Researcher: A loop glutamate is the lone acidic residue at this site on an alphaproteobacterial peptidase propeptide and YPEB domain-containing protein. The target sequence is: MLKPILCAAALAWAVTPALAADEQDMASAEETAKVAEAIARIGCKPDPQAGVEKERDDLYEVDDAQCEIGQYDIKLNADFVITSMTLD

The binder is a nanobody, starting as: QVQLVESGGGVVQPGRSLRLSCAASGFTISDYLLGWYRQAPGKQRELVASILVIVGITNYADSVKGRFTISRDNSKNTMYLQMNSLKPEDTAVYYCAKMEVVGGEFVDYWGQGTQVTVSS

Modeller: Every structure and binding outcome here is predicted from modelled complexes rather than measured. Initially, the binder's CDR1 and CDR2 loops cover target R41, I42, I69 and M85, while CDR3 runs along target A40 to K45 and reaches that glutamate, E68.

Researcher: Tell me what the binder mutations L33F+M99F+V101F do to affinity.

Modeller: They lower predicted affinity sharply. Originally, L33 rests on target I42 and I69, while M99 and V101 make backbone hydrogen bonds to target G43 and A40, respectively. The mutant cannot be placed reliably. The rings may crowd this close fit, but no single mutation can be blamed.

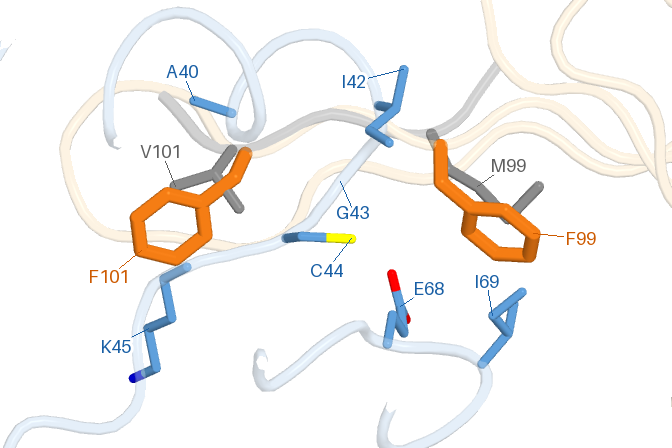
V101F and M99F near target A40, G43 and I69, with old side chains gray, new ones orange and target residues blue. The close-ups each come from a single predicted structure, whose polar contacts are dashed; the text counts only contacts that most of the models share.

Researcher: Should I expect Y32Q+L52K+E100Y to boost binding?

Modeller: No, expect a steep decline. In the baseline, Y32 and E100 lie against target R41, and L52 against target I42 and M85. The mutant has no dependable pose. A lysine facing that hydrophobic patch is one plausible cause.

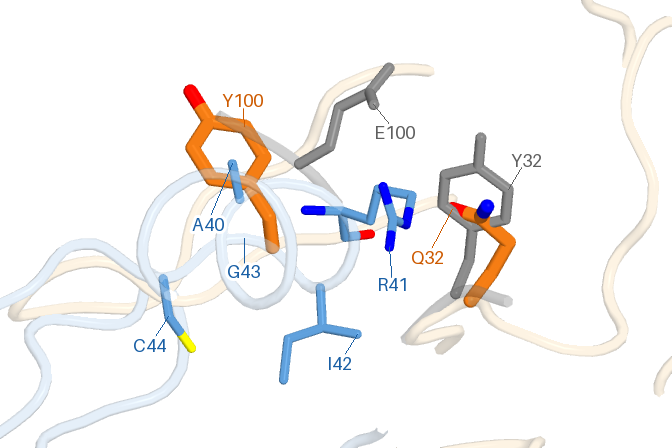
E100Y and Y32Q, laid onto the earlier design's pose, near target A40, R41 and I42.

Researcher: How should L33I rank against the baseline?

Modeller: About level in predicted binding, so leucine stays. Isoleucine holds on to target I42 but gives up target I69, apparently at little cost.

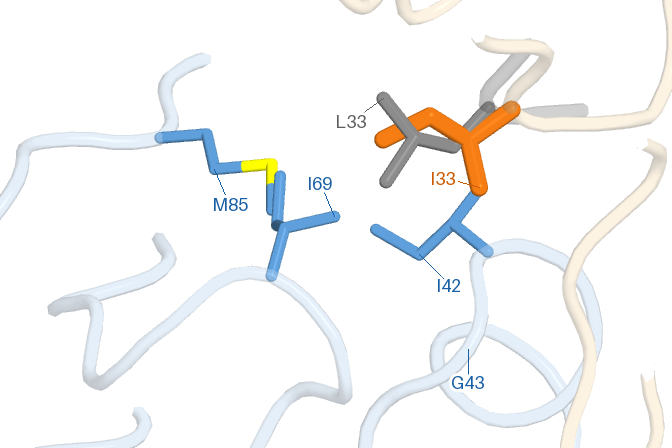
L33I beside target I42, I69 and M85.

Researcher: What does D108K do to affinity?

Modeller: It raises predicted affinity, and this mutant becomes the baseline. The aspartate puts a negative charge near target E68, whereas lysine lies against that glutamate and forms a salt bridge. Turning repulsion into attraction probably explains the gain. Binder F106 also picks up target Q66, although M99 loses its backbone bond to target G43.

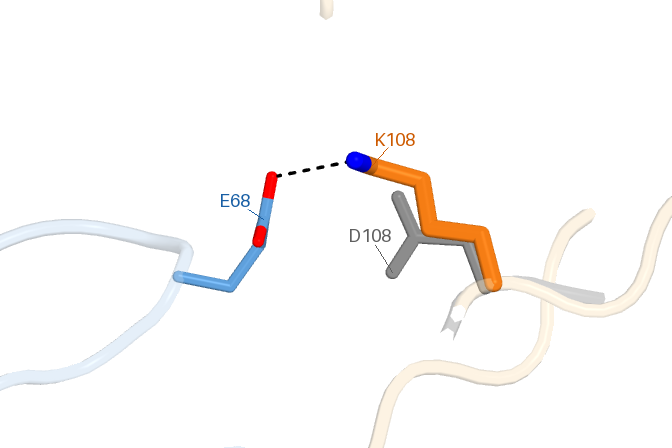
D108K beside target E68.

Researcher: Should I expect a boost from I57L?

Modeller: Yes, a boost is predicted, and L57 joins the baseline. This CDR2 side chain shifts from target M85 to Y72, and binder I54 gains contact with target I82. Moving the branch point farther from the backbone may help the loop settle on this hydrophobic surface.

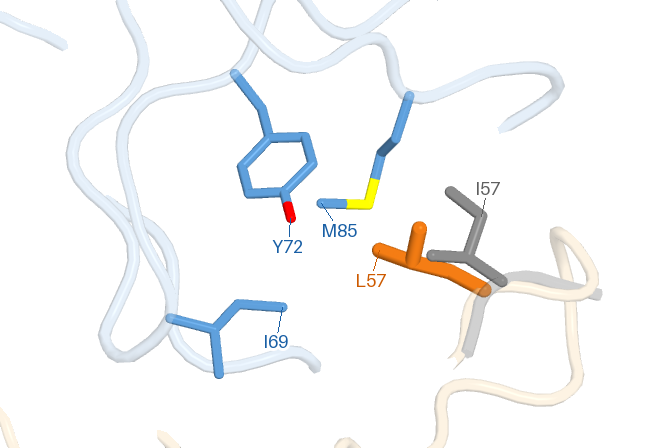
I57L among target I69, Y72 and M85.

Researcher: Where does G104Y rank?

Modeller: Roughly level with the baseline in the predictions, so it is not kept. This CDR3 position hydrogen-bonds to target K45 through its backbone, which tyrosine does too. The ring adds no contact.

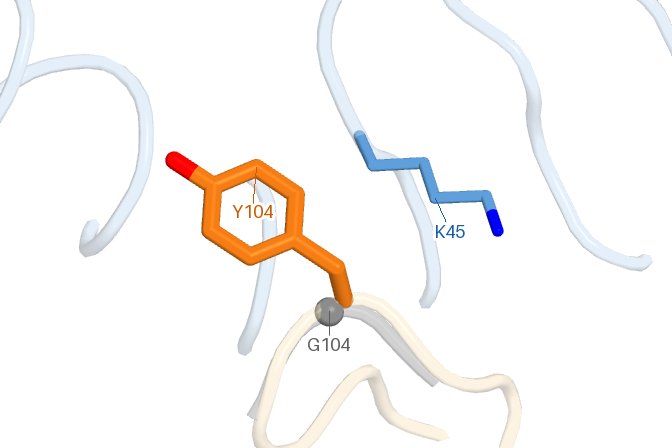
G104Y beside target K45.

Researcher: Tell me how S50R affects affinity.

Modeller: It lowers predicted affinity. In CDR2, serine only grazes target I69, while arginine leans on it and forms a salt bridge with target E68. However, binder N59 loses its hydrogen bond to target Y72, F106 leaves target Q66, and K108 no longer packs against target E68. The new bridge seems to cost more in disturbed neighbours than it returns.

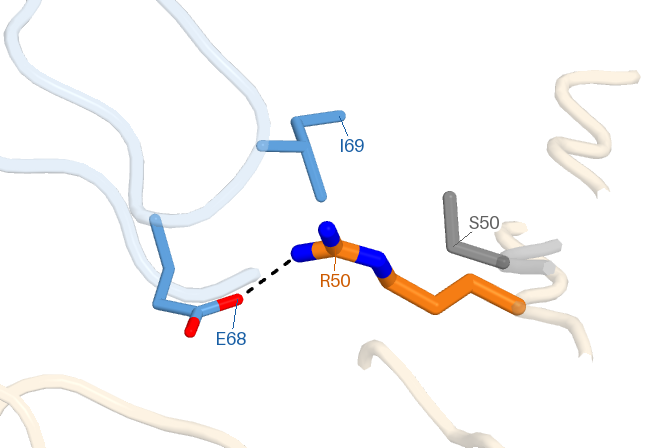
S50R beside target E68 and I69.

Researcher: Is F106W likely to strengthen binding?

Modeller: No, expect a large decline. In CDR3, phenylalanine sits against target K45, Q66, C67 and E68. Tryptophan keeps those and adds packing and a hydrogen bond at the backbone of target G43, while binder V101 loses target K45. The contacts do not explain so large a drop, though the bigger ring may strain the fit.

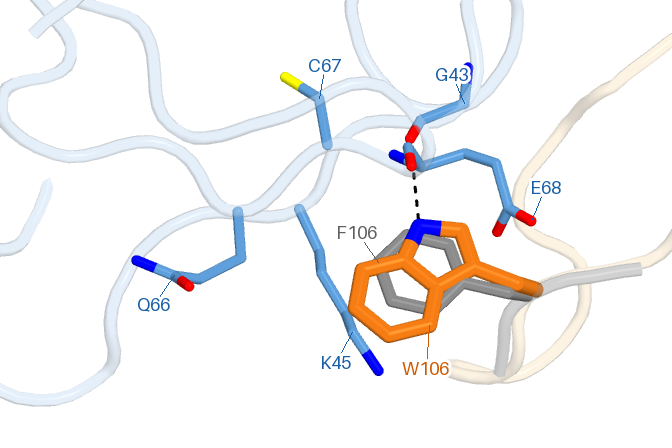
F106W among target G43, K45, Q66, C67 and E68.

Researcher: How does L33N+M99L+G104E compare with the baseline?

Modeller: Far below it in predicted binding. Locally, little looks amiss: N33 keeps leucine's partners and bonds to the backbone of target I42, L99 adds target I69, and E104 retains the bond to target K45. But CDR2 rearranges. L52 trades target I42 for I69 and Y72, V53 picks up target I42, and V55 loses target S84 and M85. That shift, or a polar asparagine between hydrophobic residues, may be responsible, but the mutations cannot be separated.

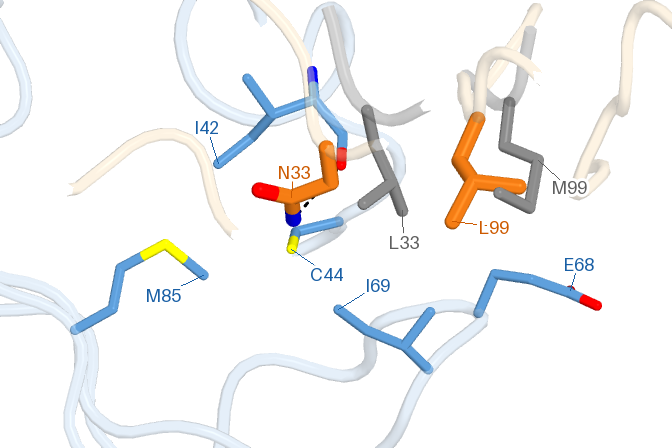
L33N and M99L near target I42, E68 and I69.

Researcher: What happens to affinity with Y32W+L52V+E100L?

Modeller: It is predicted to rise, and all three enter the baseline. W32 still lies on target R41, V52 still meets target I42 and M85, and L100 only brushes target R41, where glutamate was packed. Binder L33 gains a backbone hydrogen bond with target R41, V55 moves from target S84 to T83, and M99 leaves target E68. A broader ring against the arginine and a smaller residue at 52 might seat CDR1 better, but the credit belongs to the set.

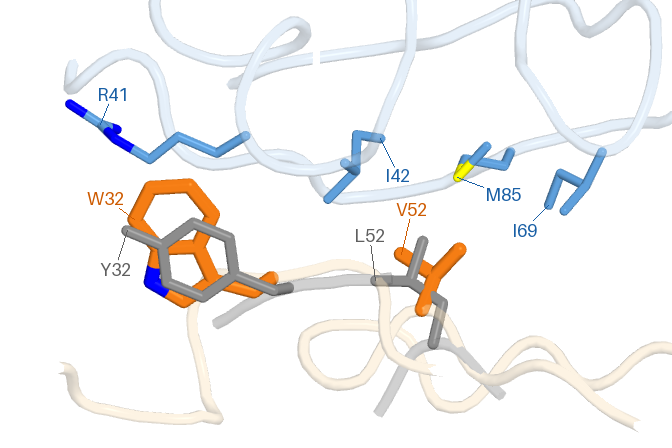
L52V and Y32W near target R41, I42 and M85.

Researcher: Should I expect D31E+L100E+K108I to improve binding?

Modeller: No, expect a severe decline. Binder positions 31 and 100 stay at the fringe of the interface, while isoleucine at 108 cannot keep the salt bridge to target E68. That loss is the likeliest cause, though the added negative charge at 100 could contribute on this acidic target.

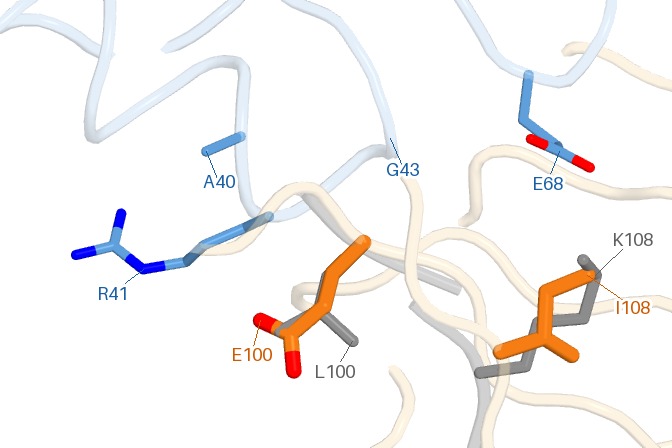
L100E and K108I near target R41, G43 and E68.

Researcher: How should F106L be ranked?

Modeller: Below the baseline in modelled binding. The ring spans target G43, K45, C67 and E68, but leucine reaches only the glutamate. Binder L57 and N59 gain target I69 as L33 loses it, and V55 slips off target I82 and T83. Leucine probably lacks the flat surface needed to cover this patch.

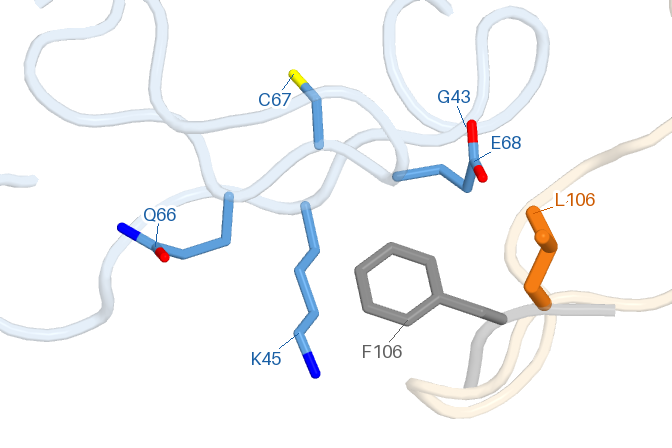
F106L among target G43, K45, C67 and E68.

Researcher: Tell me what F106V does to affinity.

Modeller: It lowers predicted affinity greatly. Valine likewise keeps only target E68 and, being shorter than leucine, presumably leaves more empty space. Taken with tryptophan, this suggests a spot closely matched to phenylalanine in size and shape.

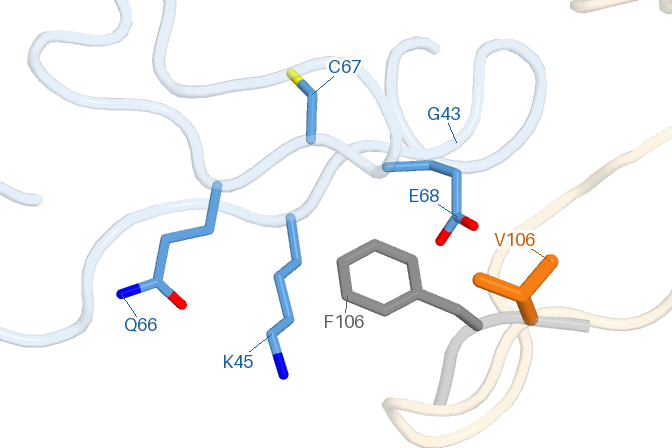
F106V among target G43, K45, C67 and E68.

Researcher: Would D31G boost binding?

Modeller: No, expect essentially no change, so aspartate stays. Either residue at this CDR1 position merely skims target R41 and I42, so there seems little to lose or gain by removing the side chain.

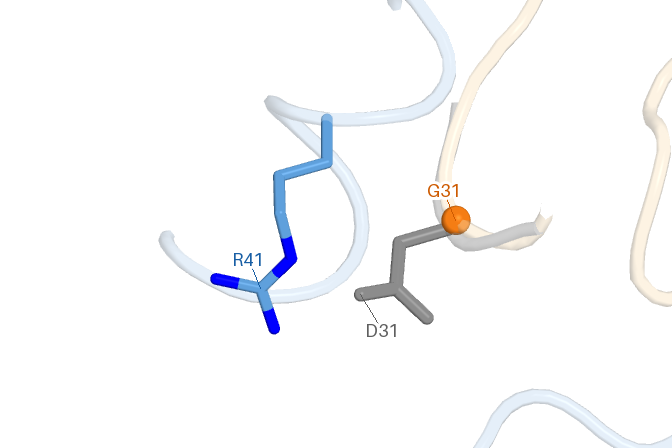
D31G beside target R41.

Researcher: Where does L33P stand against the baseline?

Modeller: Far below it, by prediction. Leucine touches target I42 and I69 and shares a backbone hydrogen bond with target R41, whereas the mutant yields no trustworthy placement. Proline has no amide hydrogen to donate and restricts the backbone, so it may break that bond or distort CDR1.

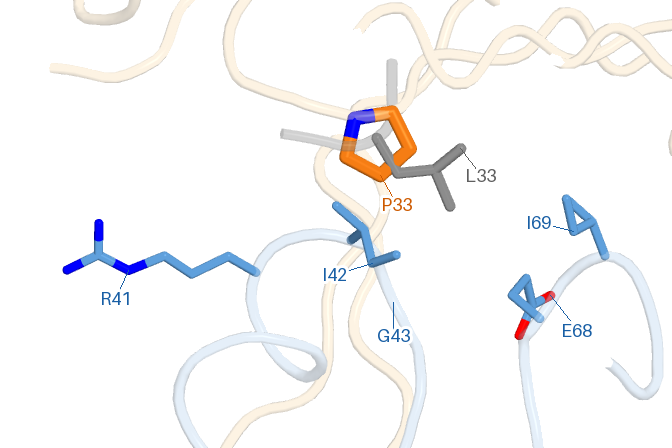
L33P near target R41, I42 and I69.

Researcher: What does V55L do to affinity?

Modeller: It leaves predicted affinity about unchanged, and valine stays. In CDR2, leucine keeps target I82, T83 and M85 and adds S84, but binder L57 loses target Y72. The gain and loss may cancel.

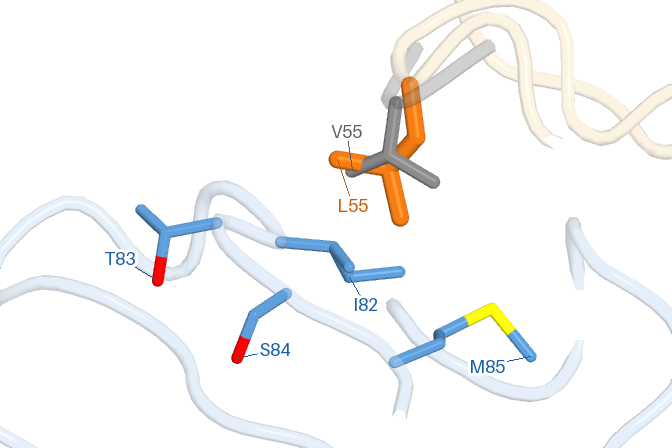
V55L beside target I82, T83, S84 and M85.

Researcher: Which design ranks highest overall?

Modeller: The one carrying Y32W+L52V+I57L+E100L+D108K, predicted to bind far better than the start. Its sequence is: QVQLVESGGGVVQPGRSLRLSCAASGFTISDWLLGWYRQAPGKQRELVASIVVIVGLTNYADSVKGRFTISRDNSKNTMYLQMNSLKPEDTAVYYCAKMLVVGGEFVKYWGQGTQVTVSS

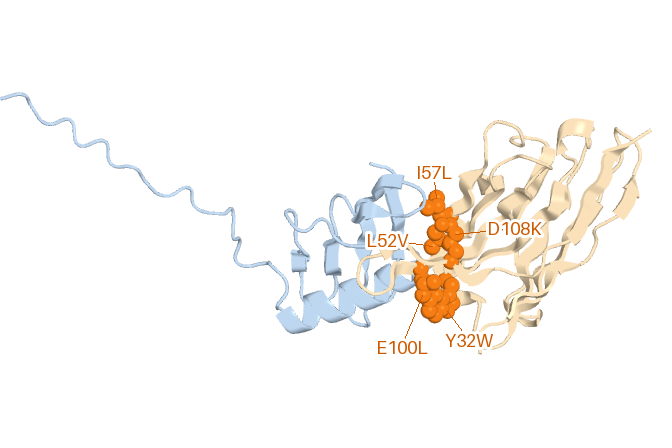
The whole final complex, with the target pale blue, the binder pale orange and side chains that differ from the start as orange spheres.

Researcher: What does this target want from a binder?

Modeller: In CDR3, the predictions favor lysine at 108 opposite target E68 and phenylalanine at 106, with backbone hydrogen bonds from V101 and G104 to target A40 and K45. In CDR1, they favor an aromatic residue at 32 against target R41, and leucine or isoleucine at 33 against target I42. In CDR2, aliphatic side chains at 52, 54, 55 and 57 cover target I42, Y72, I82 and M85, with leucine preferred over isoleucine at 57 and N59 hydrogen-bonding to target Y72.

Binder positions 31 and 104 look tolerant of change. The predictions argue against aspartate at 108, arginine at 50, proline at 33, and a larger or smaller residue at 106. Less certainly, because those mutations come in groups, they also discourage bulky rings together at 33, 99 and 101, and polar or charged side chains facing target I42.